A phenylalanine sat on a helix of the target, its aromatic ring close to a loop rich in hydrophobic side chains. The target was an AraC-family transcriptional regulator from Bacillota, possibly a single domain of it, and the binder was a nanobody of 113 residues.

Target sequence: MDMKDLILEIIEHIESNLGQEMNLDTIADKFGYSKFHLNRIFFENVGATIYKYIQFRRLSVAAEKLVTTGKPIVEIAYDTGYQSQQAFSIAFRQFYGYTPLQYRRIGVFIPLLKRFTAQNIIISLYENINMPFAA

Starting nanobody: QVQLVESGGGLVQPGRSLRLSCAASGYTFGIFASAWYRQAPGKQRELVASIELLNSTNYADSVKGRFTISRDNGKNTVYLQMNSLKPEDTAVYYCNVLPPAYWGQGTQVTVSS

In silico complex, binder last:
Amino acid sequence: MDMKDLILEIIEHIESNLGQEMNLDTIADKFGYSKFHLNRIFFENVGATIYKYIQFRRLSVAAEKLVTTGKPIVEIAYDTGYQSQQAFSIAFRQFYGYTPLQYRRIGVFIPLLKRFTAQNIIISLYENINMPFAA
Amino acid sequence: QVQLVESGGGLVQPGRSLRLSCAASGYTFGIFASAWYRQAPGKQRELVASIELLNSTNYADSVKGRFTISRDNGKNTVYLQMNSLKPEDTAVYYCNVLPPAYWGQGTQVTVSS
Repeated sequence: MDMKDLILEIIEHIESNLGQEMNLDTIADKFGYSKFHLNRIFFENVGATIYKYIQFRRLSVAAEKLVTTGKPIVEIAYDTGYQSQQAFSIAFRQFYGYTPLQYRRIGVFIPLLKRFTAQNIIISLYENINMPFAA
Repeated sequence: QVQLVESGGGLVQPGRSLRLSCAASGYTFGIFASAWYRQAPGKQRELVASIELLNSTNYADSVKGRFTISRDNGKNTVYLQMNSLKPEDTAVYYCNVLPPAYWGQGTQVTVSS
């Protein structure tokens, strides 16, 4: 399995499990790598650590659901992997600058991060860009 | 302290181009996602274009093919290239960056004969 295929399989695993508990140890065990090596490979190819990718994807999916659906906020929190509405609201406000209710009322969705795809790998190689992240 | 400095607005004739810039200073984490919004008098603020962490872009249908969002993380700056401007593009344009969310104060774009 080459490096591109590995990254896309990790992405598929993450995306299929955004609403479930995930941690780096479990993901590393699934793919047969040390967690440090896997996270480095992922960062070099995706431009984010696995943990940041999961966090930003959860918040982006939640933001979309807040704008495009009428689902109760507590339901959105659980559907996107948070253990409580309070934990969700704190994280959401930290990253979007609004409470979930305020964001819903604005009615305009901006993803923090879209799902990573094979096309993103091709675009990254074409632009010859290694996007730095602040830790 | 983070500051957003918007520039590039102004009065132009239909069919001309403008390039808006939004420079973020004091930002320690870089720009992960950004968007340009606009608000015309008497209308709700609408999303014009967005760019996310890995450079995927979205555009309002009304600007597709005419506007291009881009960014330079080395300069913490987001751009909106606006070609083939129409009177309907007249609005105050707002820059937004996240995380955490910061908004610019807006720059006026007026397209008229």

All structures and changes in binding described here were computed, and none has been tested by experiment. Residues are numbered sequentially along each chain, without an antibody numbering scheme. Each mutant was built on the current lead and compared with it.

The first mutant carried F32I, in CDR1. The original phenylalanine had no contacts that could be assigned, because the starting nanobody could not be placed reliably on the target. Predicted affinity increased, and the mutant became the current lead. I32 rested against the target's F56, suggesting that a compact, branched side chain fitted beside that ring more easily than another aromatic ring did.

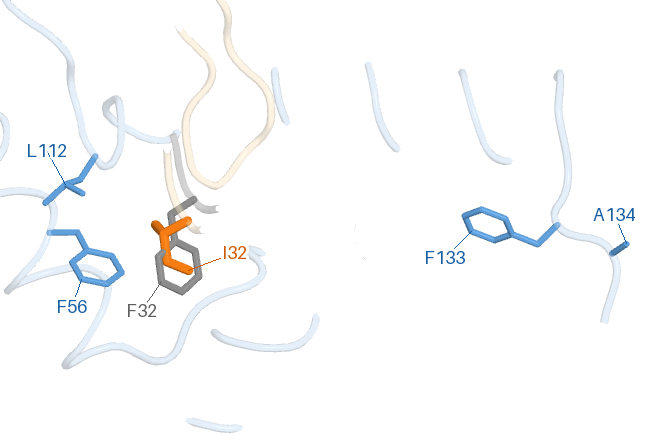
F32I beside the target's F56 and L112, with the old side chain in gray, the new one in orange and target residues in blue. Dashes in these pictures mark polar contacts in a single prediction; only those that persist from model to model count as bonds in the text.

In CDR3, A101N replaced an alanine that touched the target's Y96. The result was a large increase in predicted affinity, and the edit was kept. N101 formed hydrogen bonds with the backbone of Y96 and with the target's Y98, against which it also packed. The nanobody shifted as well: its I32 reached the target's F95 and L112, and its L53 met the target's F56 as its P99 left that ring. The amide probably supplied a polar anchor that a methyl group could not, although the new pose may account for part of the gain.

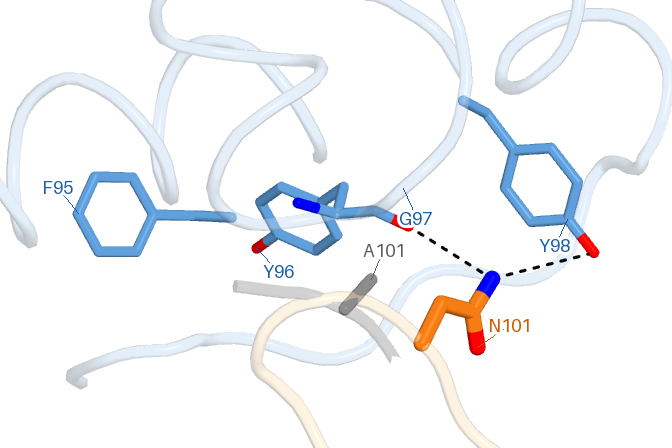
A101N with the target's F95, Y96, G97 and Y98.

S56R altered a CDR2 serine that lay against the target's K114 and hydrogen-bonded to its N120. Predicted affinity decreased sharply, so the serine stayed. The mutant had no dependable pose from which to read contacts. A long, positively charged arginine may have been both crowded and repelled next to K114.

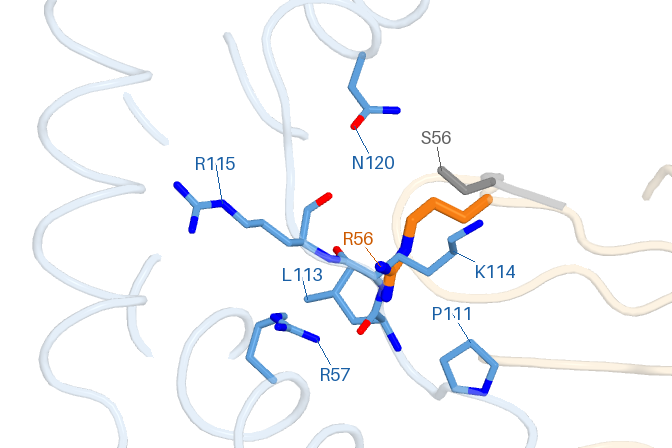
S56R laid onto the earlier pose, near the target's K114, R115 and N120.

P100R changed a CDR3 proline whose backbone was hydrogen-bonded to that of the target's G97. Predicted affinity was essentially unchanged, and the current lead stood. R100 bonded instead to the backbone of the target's Q94 and, through its own backbone, to that of F95, while the nanobody's A35 gained contact with the target's I110. One set of backbone interactions appeared to have been exchanged for another of similar worth.

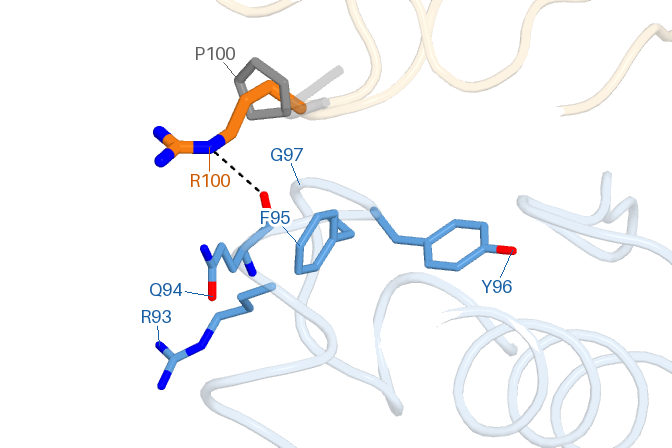
P100R alongside the target's Q94, F95, Y96 and G97.

The CDR2 leucine replaced in L53F packed against the target's F56 and L113 and shared a backbone hydrogen bond with its L112. This edit increased predicted affinity and joined F32I and A101N in the current lead. F53 kept the backbone bond and the contact with F56, and touched the target's A48 in place of L113. Elsewhere, the nanobody's L54 lost the target's F116, and its S56 lost the bond to N120. The broader ring presumably covered the surface between A48 and F56 well enough to outweigh those losses.

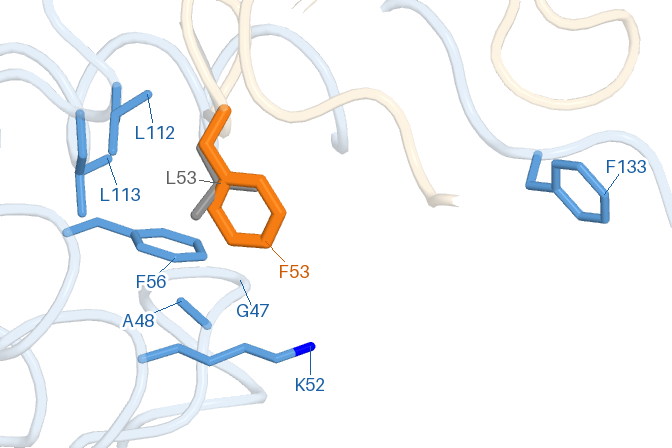
L53F among the target's A48, F56, L112 and L113.

I32F restored the original CDR1 residue, removing an isoleucine that by then touched the target's F56, F95 and L112. A steep decrease in predicted affinity followed, and I32 was retained. The phenylalanine reached F56 and F95 but missed L112. The nanobody's framework residue L47 also parted from the target's V108 and I110, and its S50 from I110. As the first mutant had suggested, the ring seemed to fit poorly here, perhaps holding the neighboring face of the nanobody away from the target.

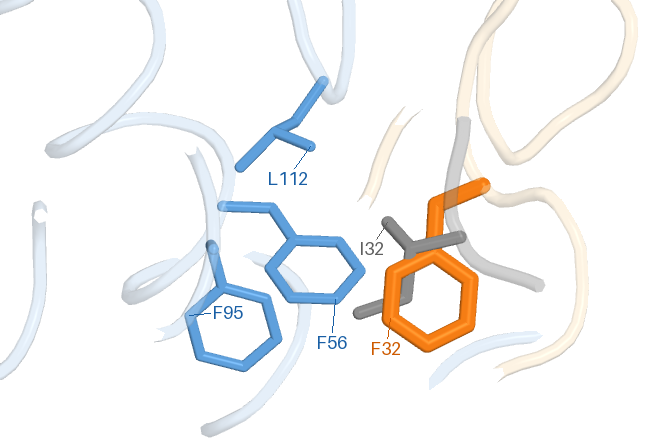
I32F with the target's F56, F95 and L112.

F53S substituted serine for the nanobody's ring that lay on the target's A48 and F56, at the position paired by its backbone with L112. Predicted affinity decreased greatly, and the edit was dropped. No reliable complex emerged. Serine could in principle make the same backbone bond, so the likelier cause was the loss of the nonpolar bulk that both leucine and phenylalanine had provided.

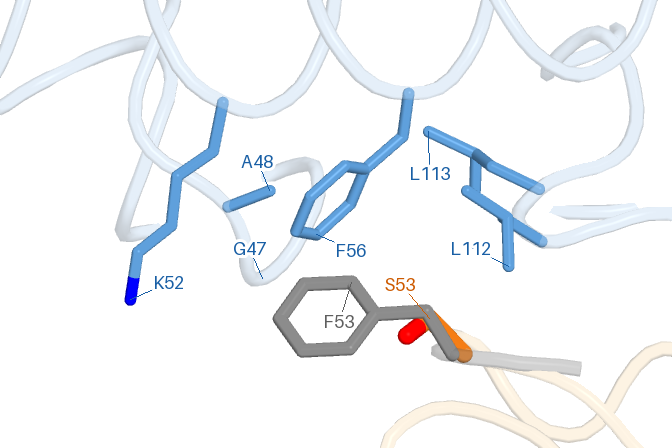
F53S superimposed on the earlier pose, by the target's A48, F56 and L112.

In CDR3, L98N exchanged a leucine nestled among the target's Y96, I110 and L112. The mutant showed a large decrease in predicted affinity and was set aside. Its position on the target was uncertain. Asparagine is close to leucine in size, but burying an amide among these side chains would probably mean giving up water without finding enough hydrogen-bonding partners in return.

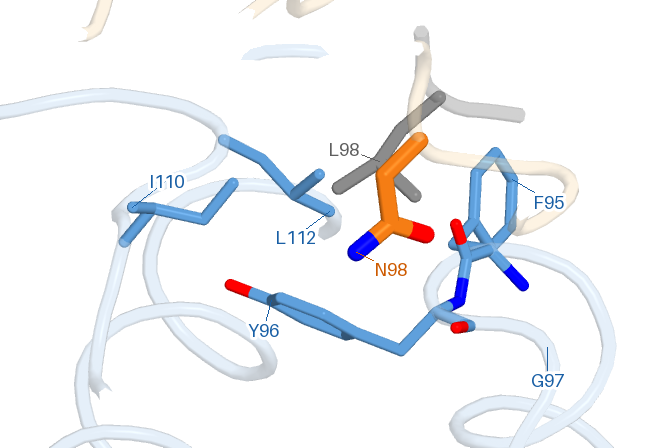
L98N mapped onto the earlier pose, amid the target's Y96, I110 and L112.

A33I enlarged a CDR1 alanine whose only partner was the target's L112. Predicted affinity decreased markedly, leaving the current lead in place. The mutant could not be positioned with confidence. Since isoleucine is also nonpolar, the trouble was probably steric: the space against L112 may have held little more than a methyl group.

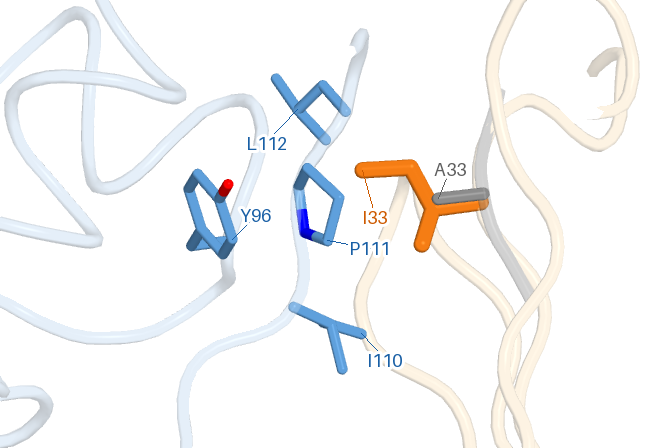
A33I placed on the earlier pose, near the target's I110, P111 and L112.

N101A reversed the CDR3 edit, taking away an asparagine that packed on the target's Y96 and Y98 and hydrogen-bonded to the backbone of the former and to the latter. Predicted affinity decreased, and N101 was kept. Alanine retained only the packing on Y98. The nanobody's F53 gained the target's L113, but hydrogen bonds from the backbones of its T57 and P100, to the target's K114 and G97 respectively, disappeared. The reversal supported the view that the amide helped to hold the nanobody in register.

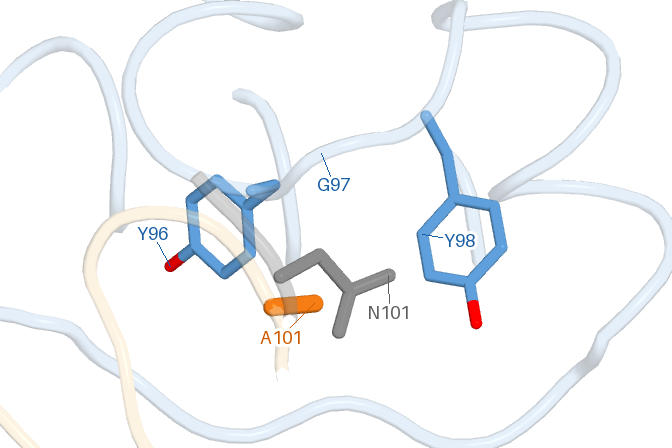
N101A next to the target's Y96, G97 and Y98.

P99W put tryptophan in place of a CDR3 proline that leaned on the target's F95. The decrease in predicted affinity was large, and the proline remained. W99 still packed on F95 and added a backbone hydrogen bond to it. The nanobody's Y37 gained the target's I110, and its F53 gained G47 and L113. However, its I32 lost the target's F95, its E52 lost L113 and its L54 lost V46. The bulky indole, or the loss of proline's rigidity, may have disturbed packing that mattered more than the new contacts.

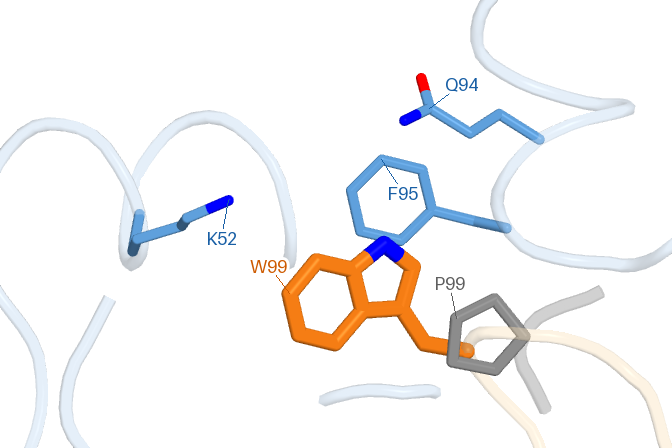
P99W with the target's K52, Q94 and F95.

F53K introduced lysine where the nanobody's phenylalanine covered the target's A48 and F56 and made its backbone bond to L112. Predicted affinity decreased heavily, and the current lead was unchanged. As with serine, no trustworthy pose was found. The flexible chain of lysine was presumably a poor substitute for a hydrophobic ring, and its charge may have been unwelcome near the target's K52.

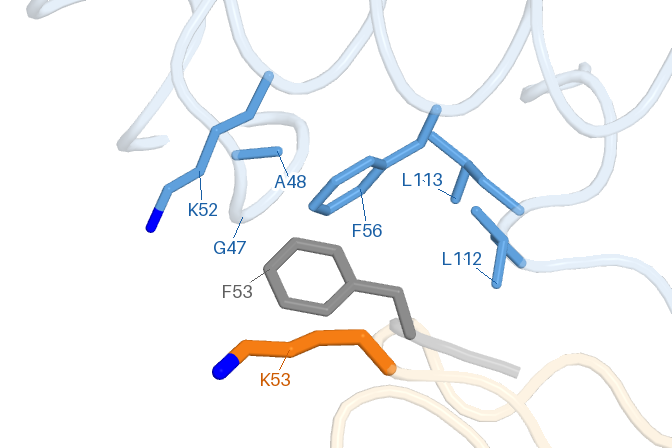
F53K overlaid on the earlier pose, near the target's A48, K52 and F56.

The CDR2 asparagine changed in N58H had a hydrogen bond to the target's K114. Predicted affinity stayed about level, and the edit was not adopted. H58 only grazed the lysine, which implied that the original bond contributed little, perhaps because water competed for both partners.

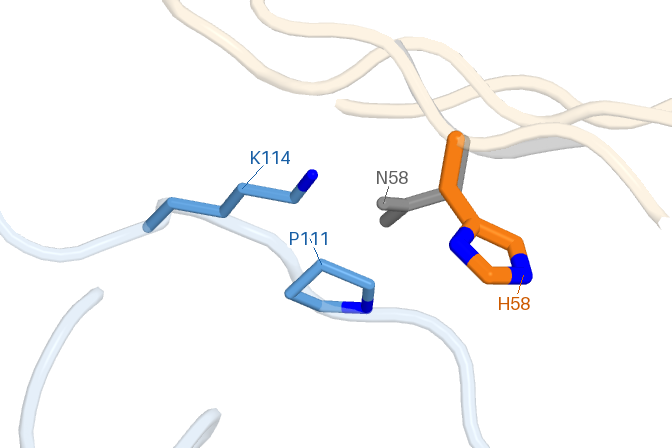
N58H beside the target's P111 and K114.

A33D placed an aspartate at the CDR1 alanine that touched the target's L112. It brought a severe decrease in predicted affinity and was discarded. The binding mode could not be established. A carboxylate pressed against leucine would be costly to strip of water, and together with A33I the result pointed to a position that was both tight and nonpolar.

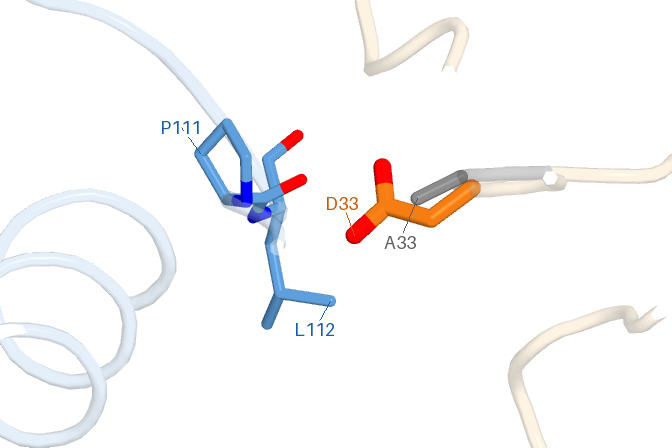
A33D set onto the earlier pose, by the target's P111 and L112.

E52M replaced a CDR2 glutamate that ran along the target's P111, L113 and K114. Predicted affinity decreased by a wide margin, so the glutamate stayed. The mutant lacked a well-defined pose. Methionine has a similar reach but no charge, which raised the possibility that attraction to K114 mattered, although the current lead showed only packing there and no salt bridge.

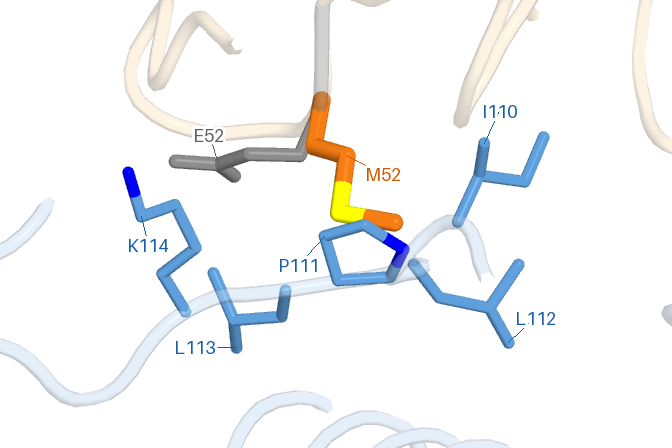
E52M laid over the earlier pose, along the target's P111, L113 and K114.

E52Y put an aromatic ring at the same glutamate, with its contacts to the target's P111, L113 and K114. Here too predicted affinity decreased strongly, and the edit was rejected. Y52 touched P111 and K114 but not L113. The nanobody's F53 and L54 picked up the target's L113 and F116 respectively, while its L47 lost V108 and I110 and its S56 lost K114. The ring's bulk may have unsettled the interface, but both replacements removed the negative charge, making that a plausible shared cause.

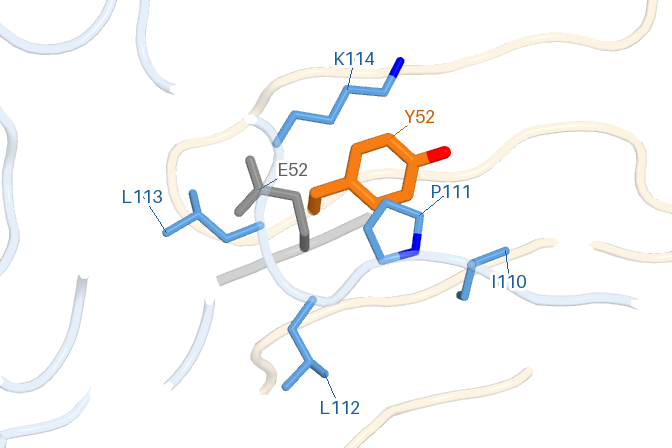
E52Y along the target's P111, L113 and K114.

L54W enlarged a CDR2 leucine that touched the target's V46, G47 and L113. Predicted affinity underwent a large decrease, and the leucine was retained. W54 spread over the target's V46, Y53, L113, K114, F116 and N120 and hydrogen-bonded to the backbone of K114. The nanobody's Y37 and F53 also gained the target's I110 and L113 respectively. Yet its I32 lost the target's F95, and its L47 and S50 both lost I110. Accommodating the indole seemed to have cost the fit elsewhere, so a richer local contact did not make a better predicted interface.

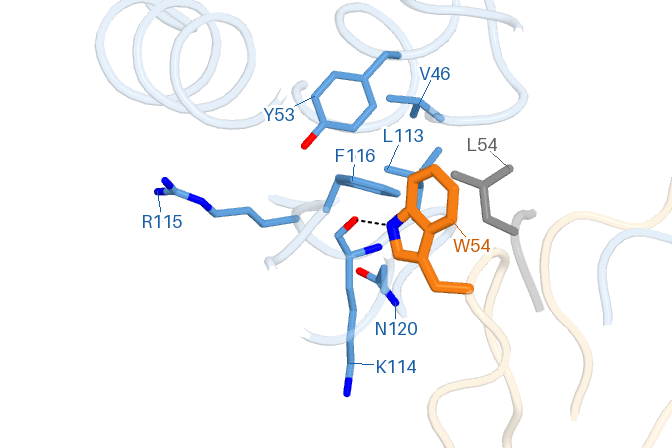
L54W among the target's V46, Y53, L113, K114, F116 and N120.

The best design overall was F32I + A101N + L53F. Its predicted affinity had increased greatly over the start, and its modeled interface was well defined.

Final nanobody: QVQLVESGGGLVQPGRSLRLSCAASGYTFGIIASAWYRQAPGKQRELVASIEFLNSTNYADSVKGRFTISRDNGKNTVYLQMNSLKPEDTAVYYCNVLPPNYWGQGTQVTVSS

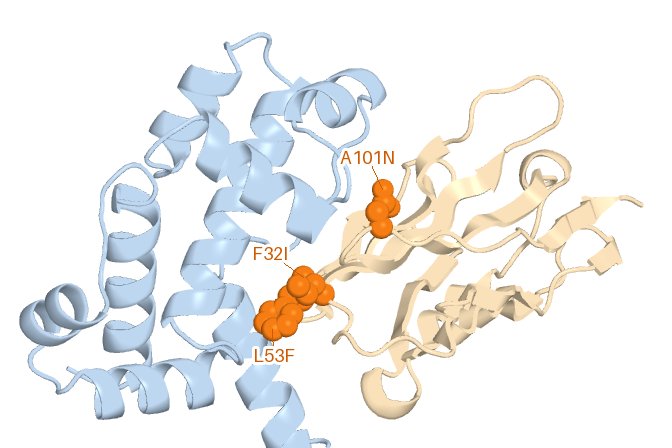
The final complex, with the target in pale blue, the nanobody in pale orange and the side chains changed by F32I + A101N + L53F as orange spheres.

The predictions favored a binder that fitted closely around the target's F56, F95 and L112 and the neighboring loop. On the nanobody, this called for a branched aliphatic side chain at position 32, a small nonpolar one at 33, a hydrophobic one at 53, where phenylalanine did best, and leucine at 98 against the target's Y96, I110 and L112. Beside this core, the models preferred an amide at binder position 101 to bond with the target's Y96 backbone and Y98, glutamate at 52 and serine at 56 near the target's K114, leucine at 54 and proline at 99. Binder positions 58 and 100 each tolerated the one replacement tried.

The predictions disfavored polar or charged groups at binder positions 33, 53 and 98, arginine at 56 and the neutral replacements tried at 52. They also weighed against extra bulk at 32, 33, 54 and 99, even where a larger side chain made new contacts of its own.